# Nanobody variants against a Nocardia SGNH/GDSL hydrolase family protein

Target, an SGNH/GDSL hydrolase family protein from Nocardia: MNGPGLTALGDSFVEGRGDAAAGGGYRGWVPRLGGQLGLRPAAVRNFGVHGATTSIVLEQQLRRAVSARSGLFGVVVGVNDLVSDFDPDRFERNLGTLFGTLRSTGATVFTASYPDIPARLPVPDGFRALLRERFVFANTVLAAVTAETGTLLLDIAAQSEWERPEVWTADGLHPSSLGHHMFAAGAAELIASRTATTVAA

Starting nanobody, numbered sequentially along the chain: EVQLVESGGGLVQAGGSLRLSCAASGFTFRYALMGWYRQAPGKQRVVVASIGYLDITDYPDSVKGRFTISRDNAKNTVYLQMNSLKPEDTAVYYCAKMNLLTFEADHWGQGTQVTVSS

Co-folded model of the target and the binder:
């Protein structure tokens, strides 16, 4: 049986990069969401690691996450697969395994779509176009896997607020403190709307 | 483990041609961004060709029209065809696996020397 708690898995966005904490390290959206949900800090676990691919999350985070027995999992991973170690069949299989395993615990699971990071990269136009096609593929896979597993999808790729420069740090890759705040608020609304939808039915 | 092994370097007269090869392993080659860099004595290592998925390529002006990068996915091999070579092309040439996020090399080969005599 899963208890109250939030466990997060993924890469540097989950780690909180772009949102430096007082006293060092990163805050990010994970503790912000924990606070909005009224969770004790001890009930919030963050396994996010800079550079993590879907393979790294499966190998190094998933089993520990399941052992936490949290009622809520947040998962954001895949950009590193798309930019440095891409294999479309492996990407799809890994996402299926990741979300399927977490959902099989009975927990609520959420993730987010991949916003248009390629727009902000200093790469030649041909490679930007290639990477955008890869992001379209990734979002298509994510939509299908989340639908199949009953995973909640925060569709930040479709939100114009995520096009604002102040949402991103100067590197264009990591969300700022504002970006992490917006993500936590969006995730909280998504989770709450599931409860409202269940009641309305 | 990513491994990149260059071959095909040597001595060539100005105006000549040379073809470099790079055998790659330890990653899914078909979808990777690959490049060739060179480093002349006392200079920084600079990119001279890059090739991505679907054979999309990019070249700096200094070699455009003279150098051609290509790949053979069945052999996990990337090539650099260098034509109309000039003494200023003398350098150690490195094969690289590149990161699309930064457009910089993540991994390098050991390099192969190209010397162009006048």
């Amino acid at each position: 049986m899963n208890g109250p708690g939030l466990t997060a898995l993924g890469d540097s966005f989950v780690e909180g990069r772009g949102d430096a904490a007082a006293g060092g390290g990163y805050r990010g959206w994970v503790p912000r969401l924990g606070g909005q949900l009224g969770l004790r800090p001890a009930a919030v676990r963050n396994f996010g690691v800079h550079g993590a691919t879907t393979s790294i999350v499966l190998e190094q985070q998933l089993r520990r996450a399941v052992s936490a027995r949290s009622g809520l999992f947040g998962v954001v991973v895949g950009v590193n697969d798309l930019v440095s170690d891409f294999d479309p069949d492996r990407f799809e299989r890994n996402l299926g395994t990741l979300f399927g395993t977490l959902r099989s615990t009975g927990a609520t699971v959420f993730t987010a779509s991949y916003p248009d990071i390629p727009a902000r990269l200093p790469v030649p136009d041909g490679f930007r176009a290639l990477l955008r096609e890869r992001f379209v593929f990734a979002n298509t896979v994510l939509a299908a896997v989340t639908a199949e597993t009953g995973t909640l999808l925060l569709d930040i790729a479709a939100q114009s607020e995520w096009e604002r420069p102040e949402v991103w740090t100067a590197d264009g890759l990591h969300p700022s403190s504002l970006g992490h705040h917006m993500f936590a608020a969006g995730a909280a609304e998504l989770i709450a709307s599931r409860t409202a939808t269940t009641v309305a039915a | 483990e990513v491994q990149l092994v260059e071959s095909g370097g040597g001595l060539v007269q100005a105006g000549g041609s040379l073809r470099l090869s790079c055998a790659a392993s330890g990653f899914t080659f078909r979808y990777a961004l690959m490049g060739w860099y060179r480093q002349a004595p006392g200079k920084q290592r600079v990119v001279v060709a890059s090739i991505g998925y679907l054979d999309i390529t990019d070249y700096p002006d200094s070699v455009k029209g003279r150098f051609t990068i290509s790949r053979d996915n069945a052999k996990n091999t990337v090539y650099l065809q260098m034509n109309s070579l000039k003494p200023e092309d003398t350098a150690v040439y490195y094969c690289a696996k590149m990161n699309l996020l930064t457009f910089e090399a993540d991994h390098w080969g050991q390099g192969t020397q190209v010397t162009v005599s006048s």

All structures and binding outcomes here were predicted by computer, and none was measured.

## Round 1: L101M

The binder's L101, in CDR3, lay against target V83, L121 and L173 and was replaced with methionine. Predicted binding was about the same, so the starting design remained the baseline. M101 touched the same residues, suggesting that this hydrophobic patch accepted either a branched or a flexible nonpolar side chain.

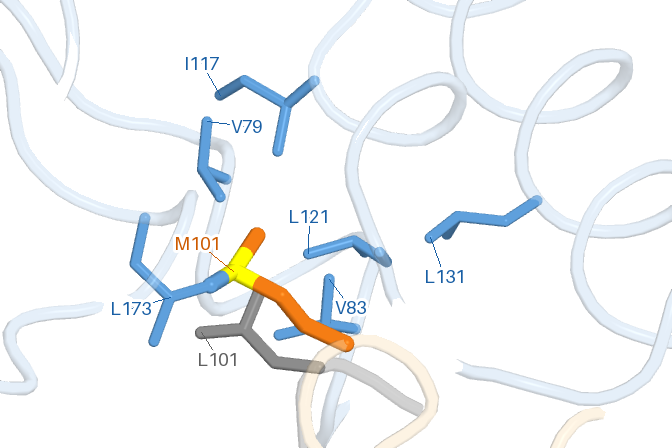
L101M, with the old side chain in gray, the new one in orange, and target residues including V83, L121 and L173 in blue. These views use one predicted model apiece and draw its polar contacts as dashes; the text goes by what most predictions agree on, which may be fewer bonds.

## Round 2: I51R

Arginine took the place of I51, a CDR2 residue that only grazed target F127. The variant was a far poorer predicted binder and was dropped. It could not be placed reliably on the target. Since isoleucine had made so little contact, the long, charged replacement may have disturbed the nanobody's own packing.

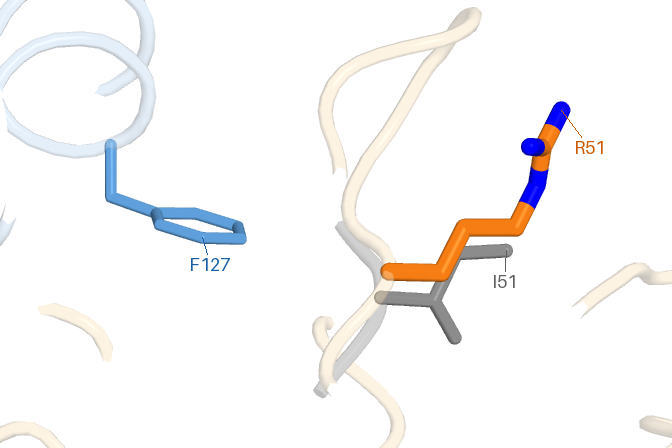
I51R shown with target F127.

## Round 3: I56T and L100D

Two replacements were made together. I56 in CDR2 had rested on target G126 and F127, while L100 in CDR3 had contacted target V83, F127 and L131 and shared a backbone-to-backbone hydrogen bond with V83. The pair gave a much poorer predicted binder, and neither was kept. No dependable complex emerged. Burying aspartate among nonpolar residues was probably costly, but threonine also offered less hydrophobic surface, and the two effects could not be separated.

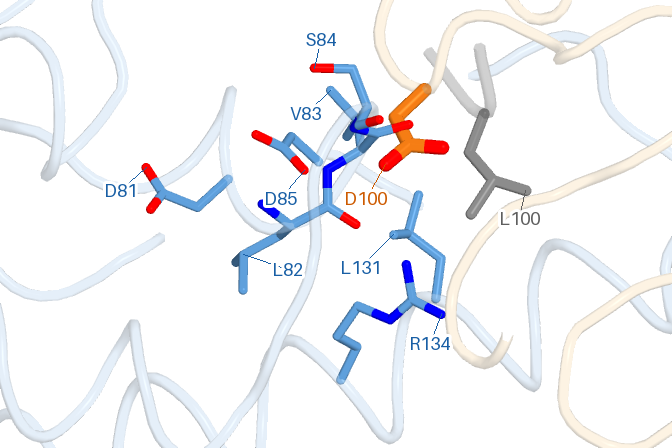
L100D overlaid on the baseline pose, with target residues including V83, L131 and R134.

## Round 4: L33Q

In CDR1, L33 sat against target F127 and was changed to glutamine. Predicted binding fell sharply, leaving the baseline as it was. The binding orientation became uncertain, perhaps because a polar amide was a poor partner for the phenyl ring.

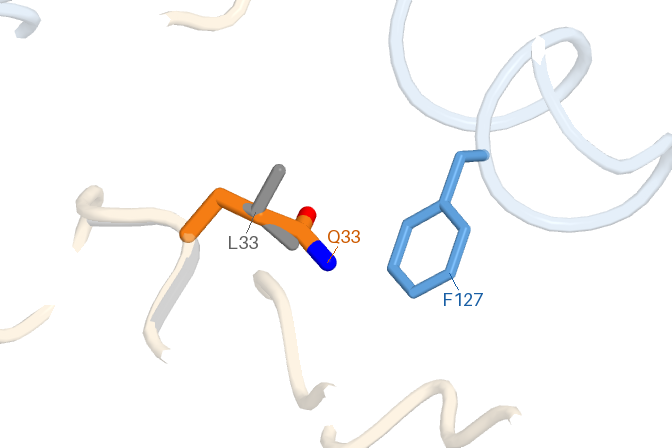
L33Q overlaid on the baseline pose beside target F127.

## Round 5: Y53D and D106E

Y53 in CDR2, which touched target L130, became aspartate, and D106 in CDR3, which only brushed target S84, became glutamate. The result was a far better predicted binder, and both replacements entered the baseline. D53 still touched L130, and E106 remained at the fringe of S84, so the contacts did not explain the gain. A small acidic residue may have suited the surroundings of target R134, but this round alone could not credit either replacement.

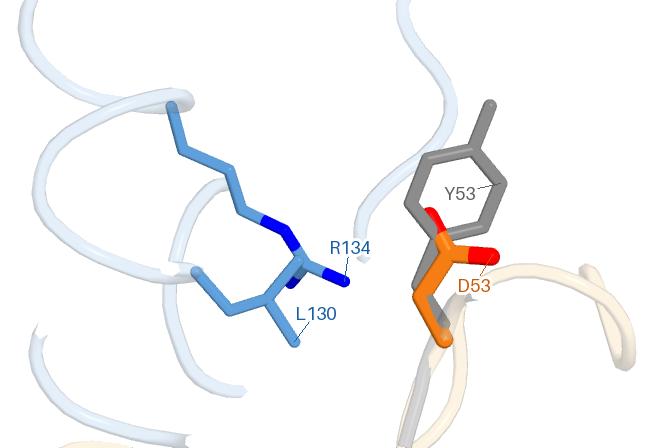
Y53D shown with target L130 and R134.

## Round 6: D53G

The binder's new D53, next to target L130, was changed to glycine. This made a poorer predicted binder, so aspartate stayed. G53 hardly reached L130, although binder D58 gained contact with target F127. Removing the side chain probably cost some packing and may have loosened CDR2.

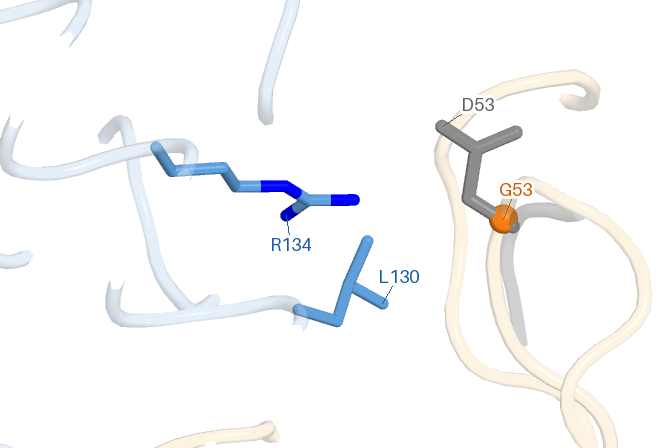
D53G shown with target L130 and R134.

## Round 7: L101M

Methionine was tried on the updated baseline in place of binder L101, which still contacted target V83, L121 and L173. The variant was a better predicted binder and became the baseline. M101 kept those partners, and binder D58 picked up contact with target F127. The flexible chain may have fitted the patch more closely, but the neutral result in round 1 suggested that the benefit depended on the rest of the binder.

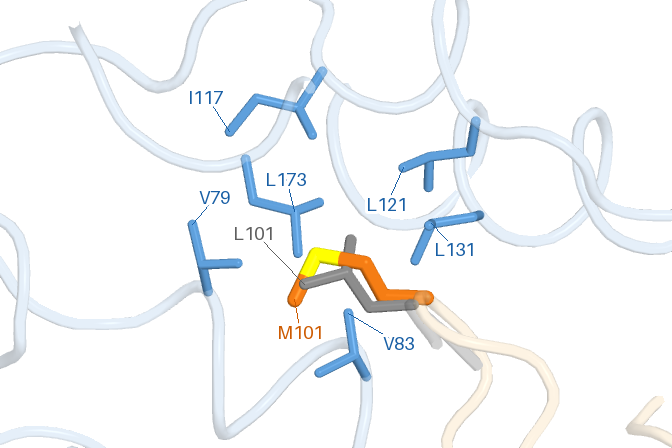
L101M among target V79, V83, I117, L121, L131 and L173.

## Round 8: Y31D

Y31 in CDR1 packed against target F86 and P88 and made a backbone hydrogen bond to target R134. Replacing it with aspartate produced a far poorer predicted binder, which was set aside. The prediction settled on no trustworthy arrangement. A short, charged side chain probably could not cover the nonpolar surface that the ring had occupied.

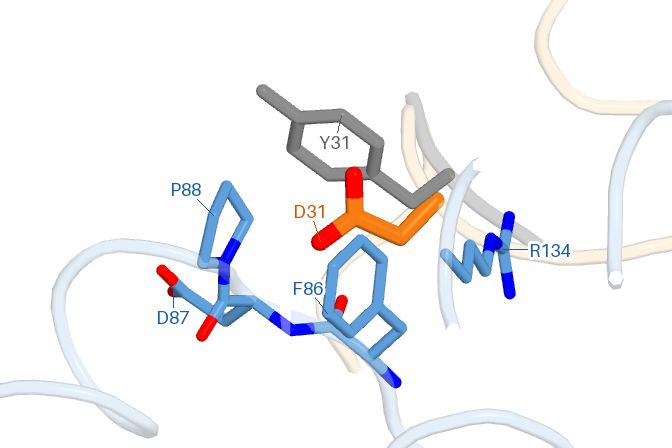
Y31D overlaid on the baseline pose, with target F86, D87, P88 and R134.

## Round 9: D53L

Leucine was substituted for binder D53, the neighbor of target L130. Predicted binding was much poorer, and aspartate was retained. No reliable pose was available to inspect. Although L130 might have seemed to invite a hydrophobic partner, the results with tyrosine, glycine and leucine together suggested a preference for a short polar or acidic side chain.

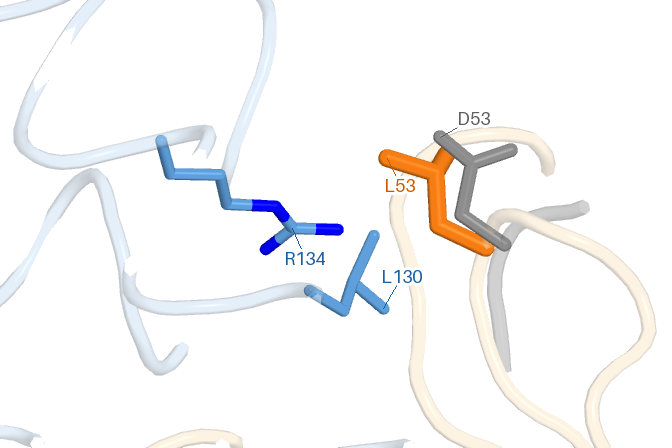
D53L overlaid on the baseline pose, with target L130 and R134.

## Round 10: N99Y

N99 in CDR3, which contacted target V83, was replaced with tyrosine. A far poorer predicted binder resulted, and the baseline stood. Y99 reached both V83 and S84 of the target. Binder T28 gained a backbone hydrogen bond to target D85, and binder D53 formed a salt bridge with target R134.

However, binder K97 lost its hydrogen bond to the S84 backbone, while binder D58 and L100 lost contact with target F127 and L130, respectively. The bulky ring probably shifted the interface, at a cost that the new bonds did not repay.

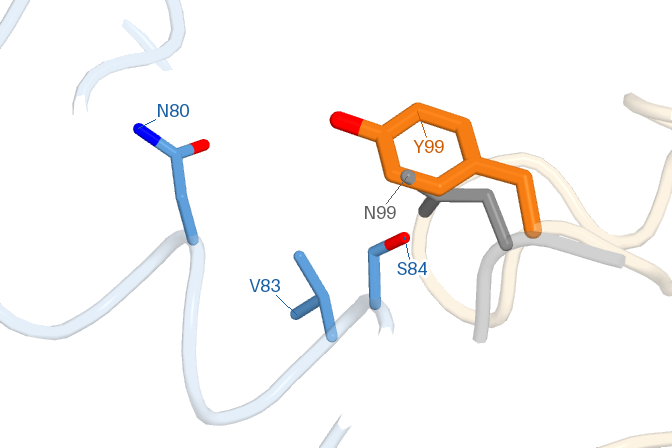
N99Y shown with target N80, V83 and S84.

## Round 11: Y31R

Binder Y31, with its ring against target F86 and P88, was changed to arginine. The variant was a much poorer predicted binder and was not carried forward. R31 kept those contacts and the backbone hydrogen bond to target R134, and also reached target D85. Binder D53 again formed a salt bridge with R134. These contacts did not account for the decline, though together with Y31D it suggested that the site preferred an aromatic ring to either charge.

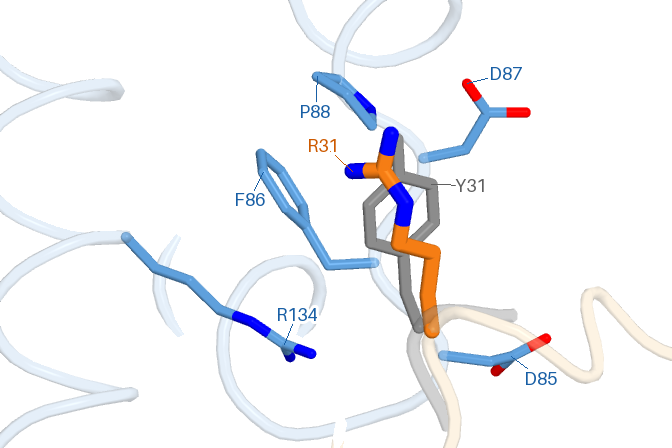
Y31R shown with target D85, F86, D87, P88 and R134.

## Round 12: D58V and M98K

D58 in CDR2, lying against target P124 and F127, became valine. M98 in CDR3, scarcely in contact with target V83, became lysine. Together they made a poorer predicted binder, and both were discarded. Each new residue kept its predecessor's contacts, and the salt bridge from binder D53 to target R134 appeared, leaving the loss unexplained. Either removing an acid or adding a base could have been responsible.

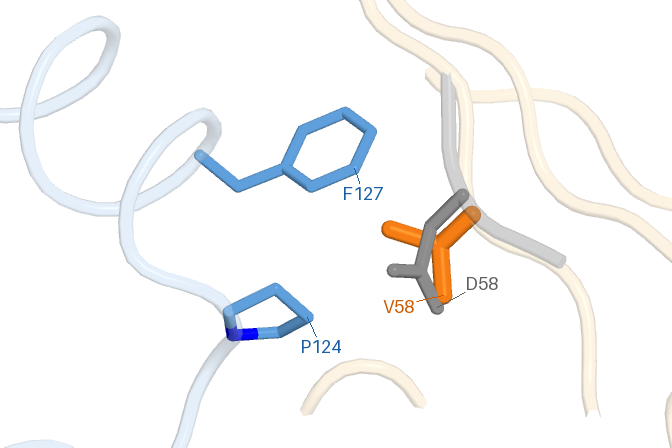
D58V shown with target P124 and F127.

## Round 13: F103L

F103 in CDR3 spanned target V123, P124 and F127 before its replacement with leucine. The nanobody became a better predicted binder, and L103 joined the baseline. Leucine retained V123 and F127 but no longer touched P124. The smaller hydrophobic side chain may have sat more comfortably among the binder residues gathered around F127.

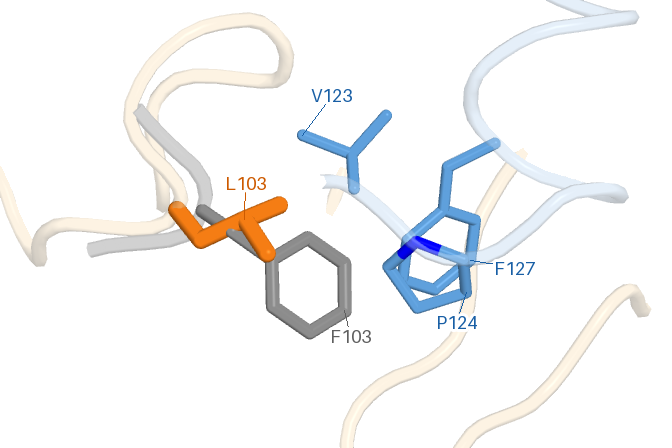
F103L shown with target V123, P124 and F127.

## Round 14: E106D

Binder E106, at the margin of target S84, was returned to aspartate. Predicted binding was essentially unchanged, and the baseline kept glutamate. D106 made equally little contact. This indifference suggested that Y53D had supplied most of the gain in round 5, although the comparison was made in a later background.

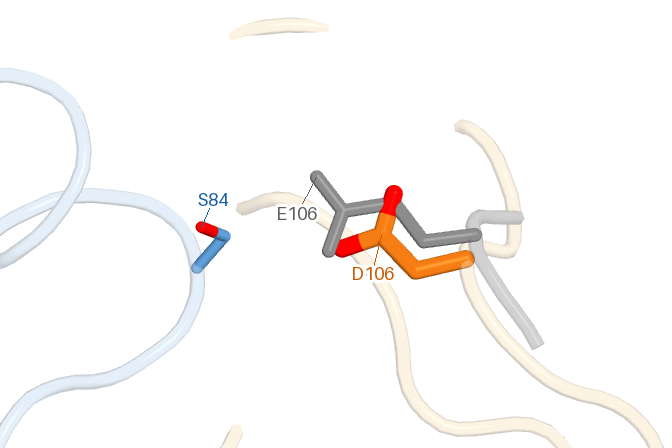
E106D shown with target S84.

## Round 15: K97I

Isoleucine replaced K97, a CDR3 residue that donated a hydrogen bond to the backbone of target S84. The variant was a comparable predicted binder, so lysine remained. I97 had no consistent contact with the target, while binder T28 gained a backbone hydrogen bond to target D85. Either the lysine's bond was worth little or the new one offset its loss.

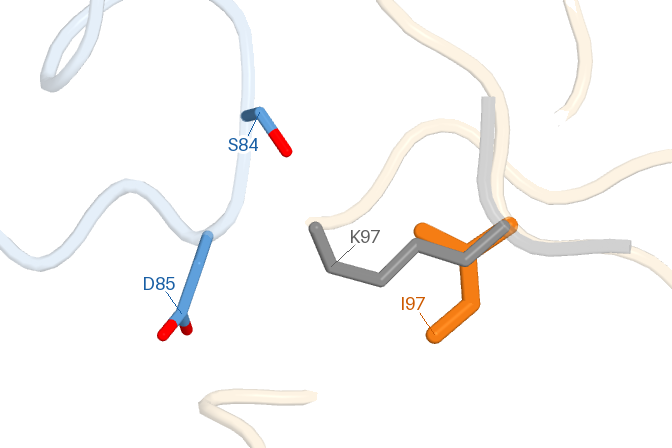
K97I shown with target S84 and D85.

## Round 16: L33P

L33, the CDR1 partner of target F127, was changed to proline. This gave a poorer predicted binder, and leucine was kept. P33 made no lasting target contact, and binder D58 also lost touch with F127. Elsewhere, binder D53 formed a salt bridge with target R134, binder L100 packed against that arginine, and binder N99 hydrogen-bonded to target S84. As with glutamine here, reduced nonpolar cover of F127 was a likely cause, and proline may also have strained the backbone.

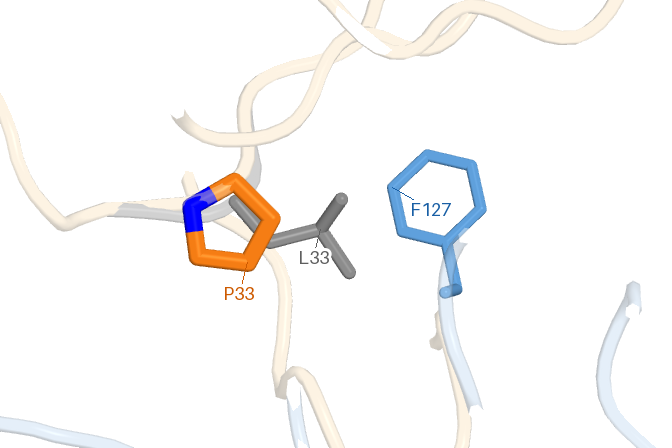
L33P shown with target F127.

## The design with Y53D, L101M, F103L and D106E

The best design was the baseline set in round 13. With these four replacements, it was a far better predicted binder than the starting nanobody, and its interface was modelled with confidence.

Final sequence: EVQLVESGGGLVQAGGSLRLSCAASGFTFRYALMGWYRQAPGKQRVVVASIGDLDITDYPDSVKGRFTISRDNAKNTVYLQMNSLKPEDTAVYYCAKMNLMTLEAEHWGQGTQVTVSS

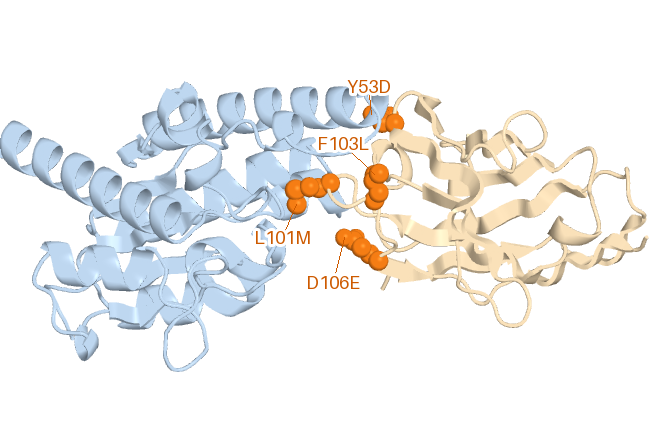
The whole final complex, with the target in pale blue, the binder in pale orange and the side chains that differ from the start as orange spheres.

## What the predictions favored

The predictions favored nonpolar cover for target F127 and the patch around target V83. Binder L33, I56, L100 and L103 surrounded F127, joined by S50 and D58. Leucine did better than glutamine or proline at position 33, and better than phenylalanine at 103. Binder L100 also linked to V83 through both packing and a backbone hydrogen bond. At binder position 101, facing target V83, L121 and L173, methionine matched or exceeded leucine.

Elsewhere on the binder, the preferred residues were an aromatic tyrosine at 31 against target F86 and P88, a short acidic aspartate at 53 beside target L130, and a compact asparagine at 99. Binder T28 hydrogen-bonded to target D87 but was never varied, while positions 97 and 106 tolerated the replacements tried.

The predictions disfavored charge at binder position 31, arginine at 51, glycine or leucine at 53, and a bulky ring at 99, as well as the pairs I56T with L100D and D58V with M98K. Added contacts were an unreliable guide: several poorer predicted binders gained a salt bridge to target R134 that the best design lacked.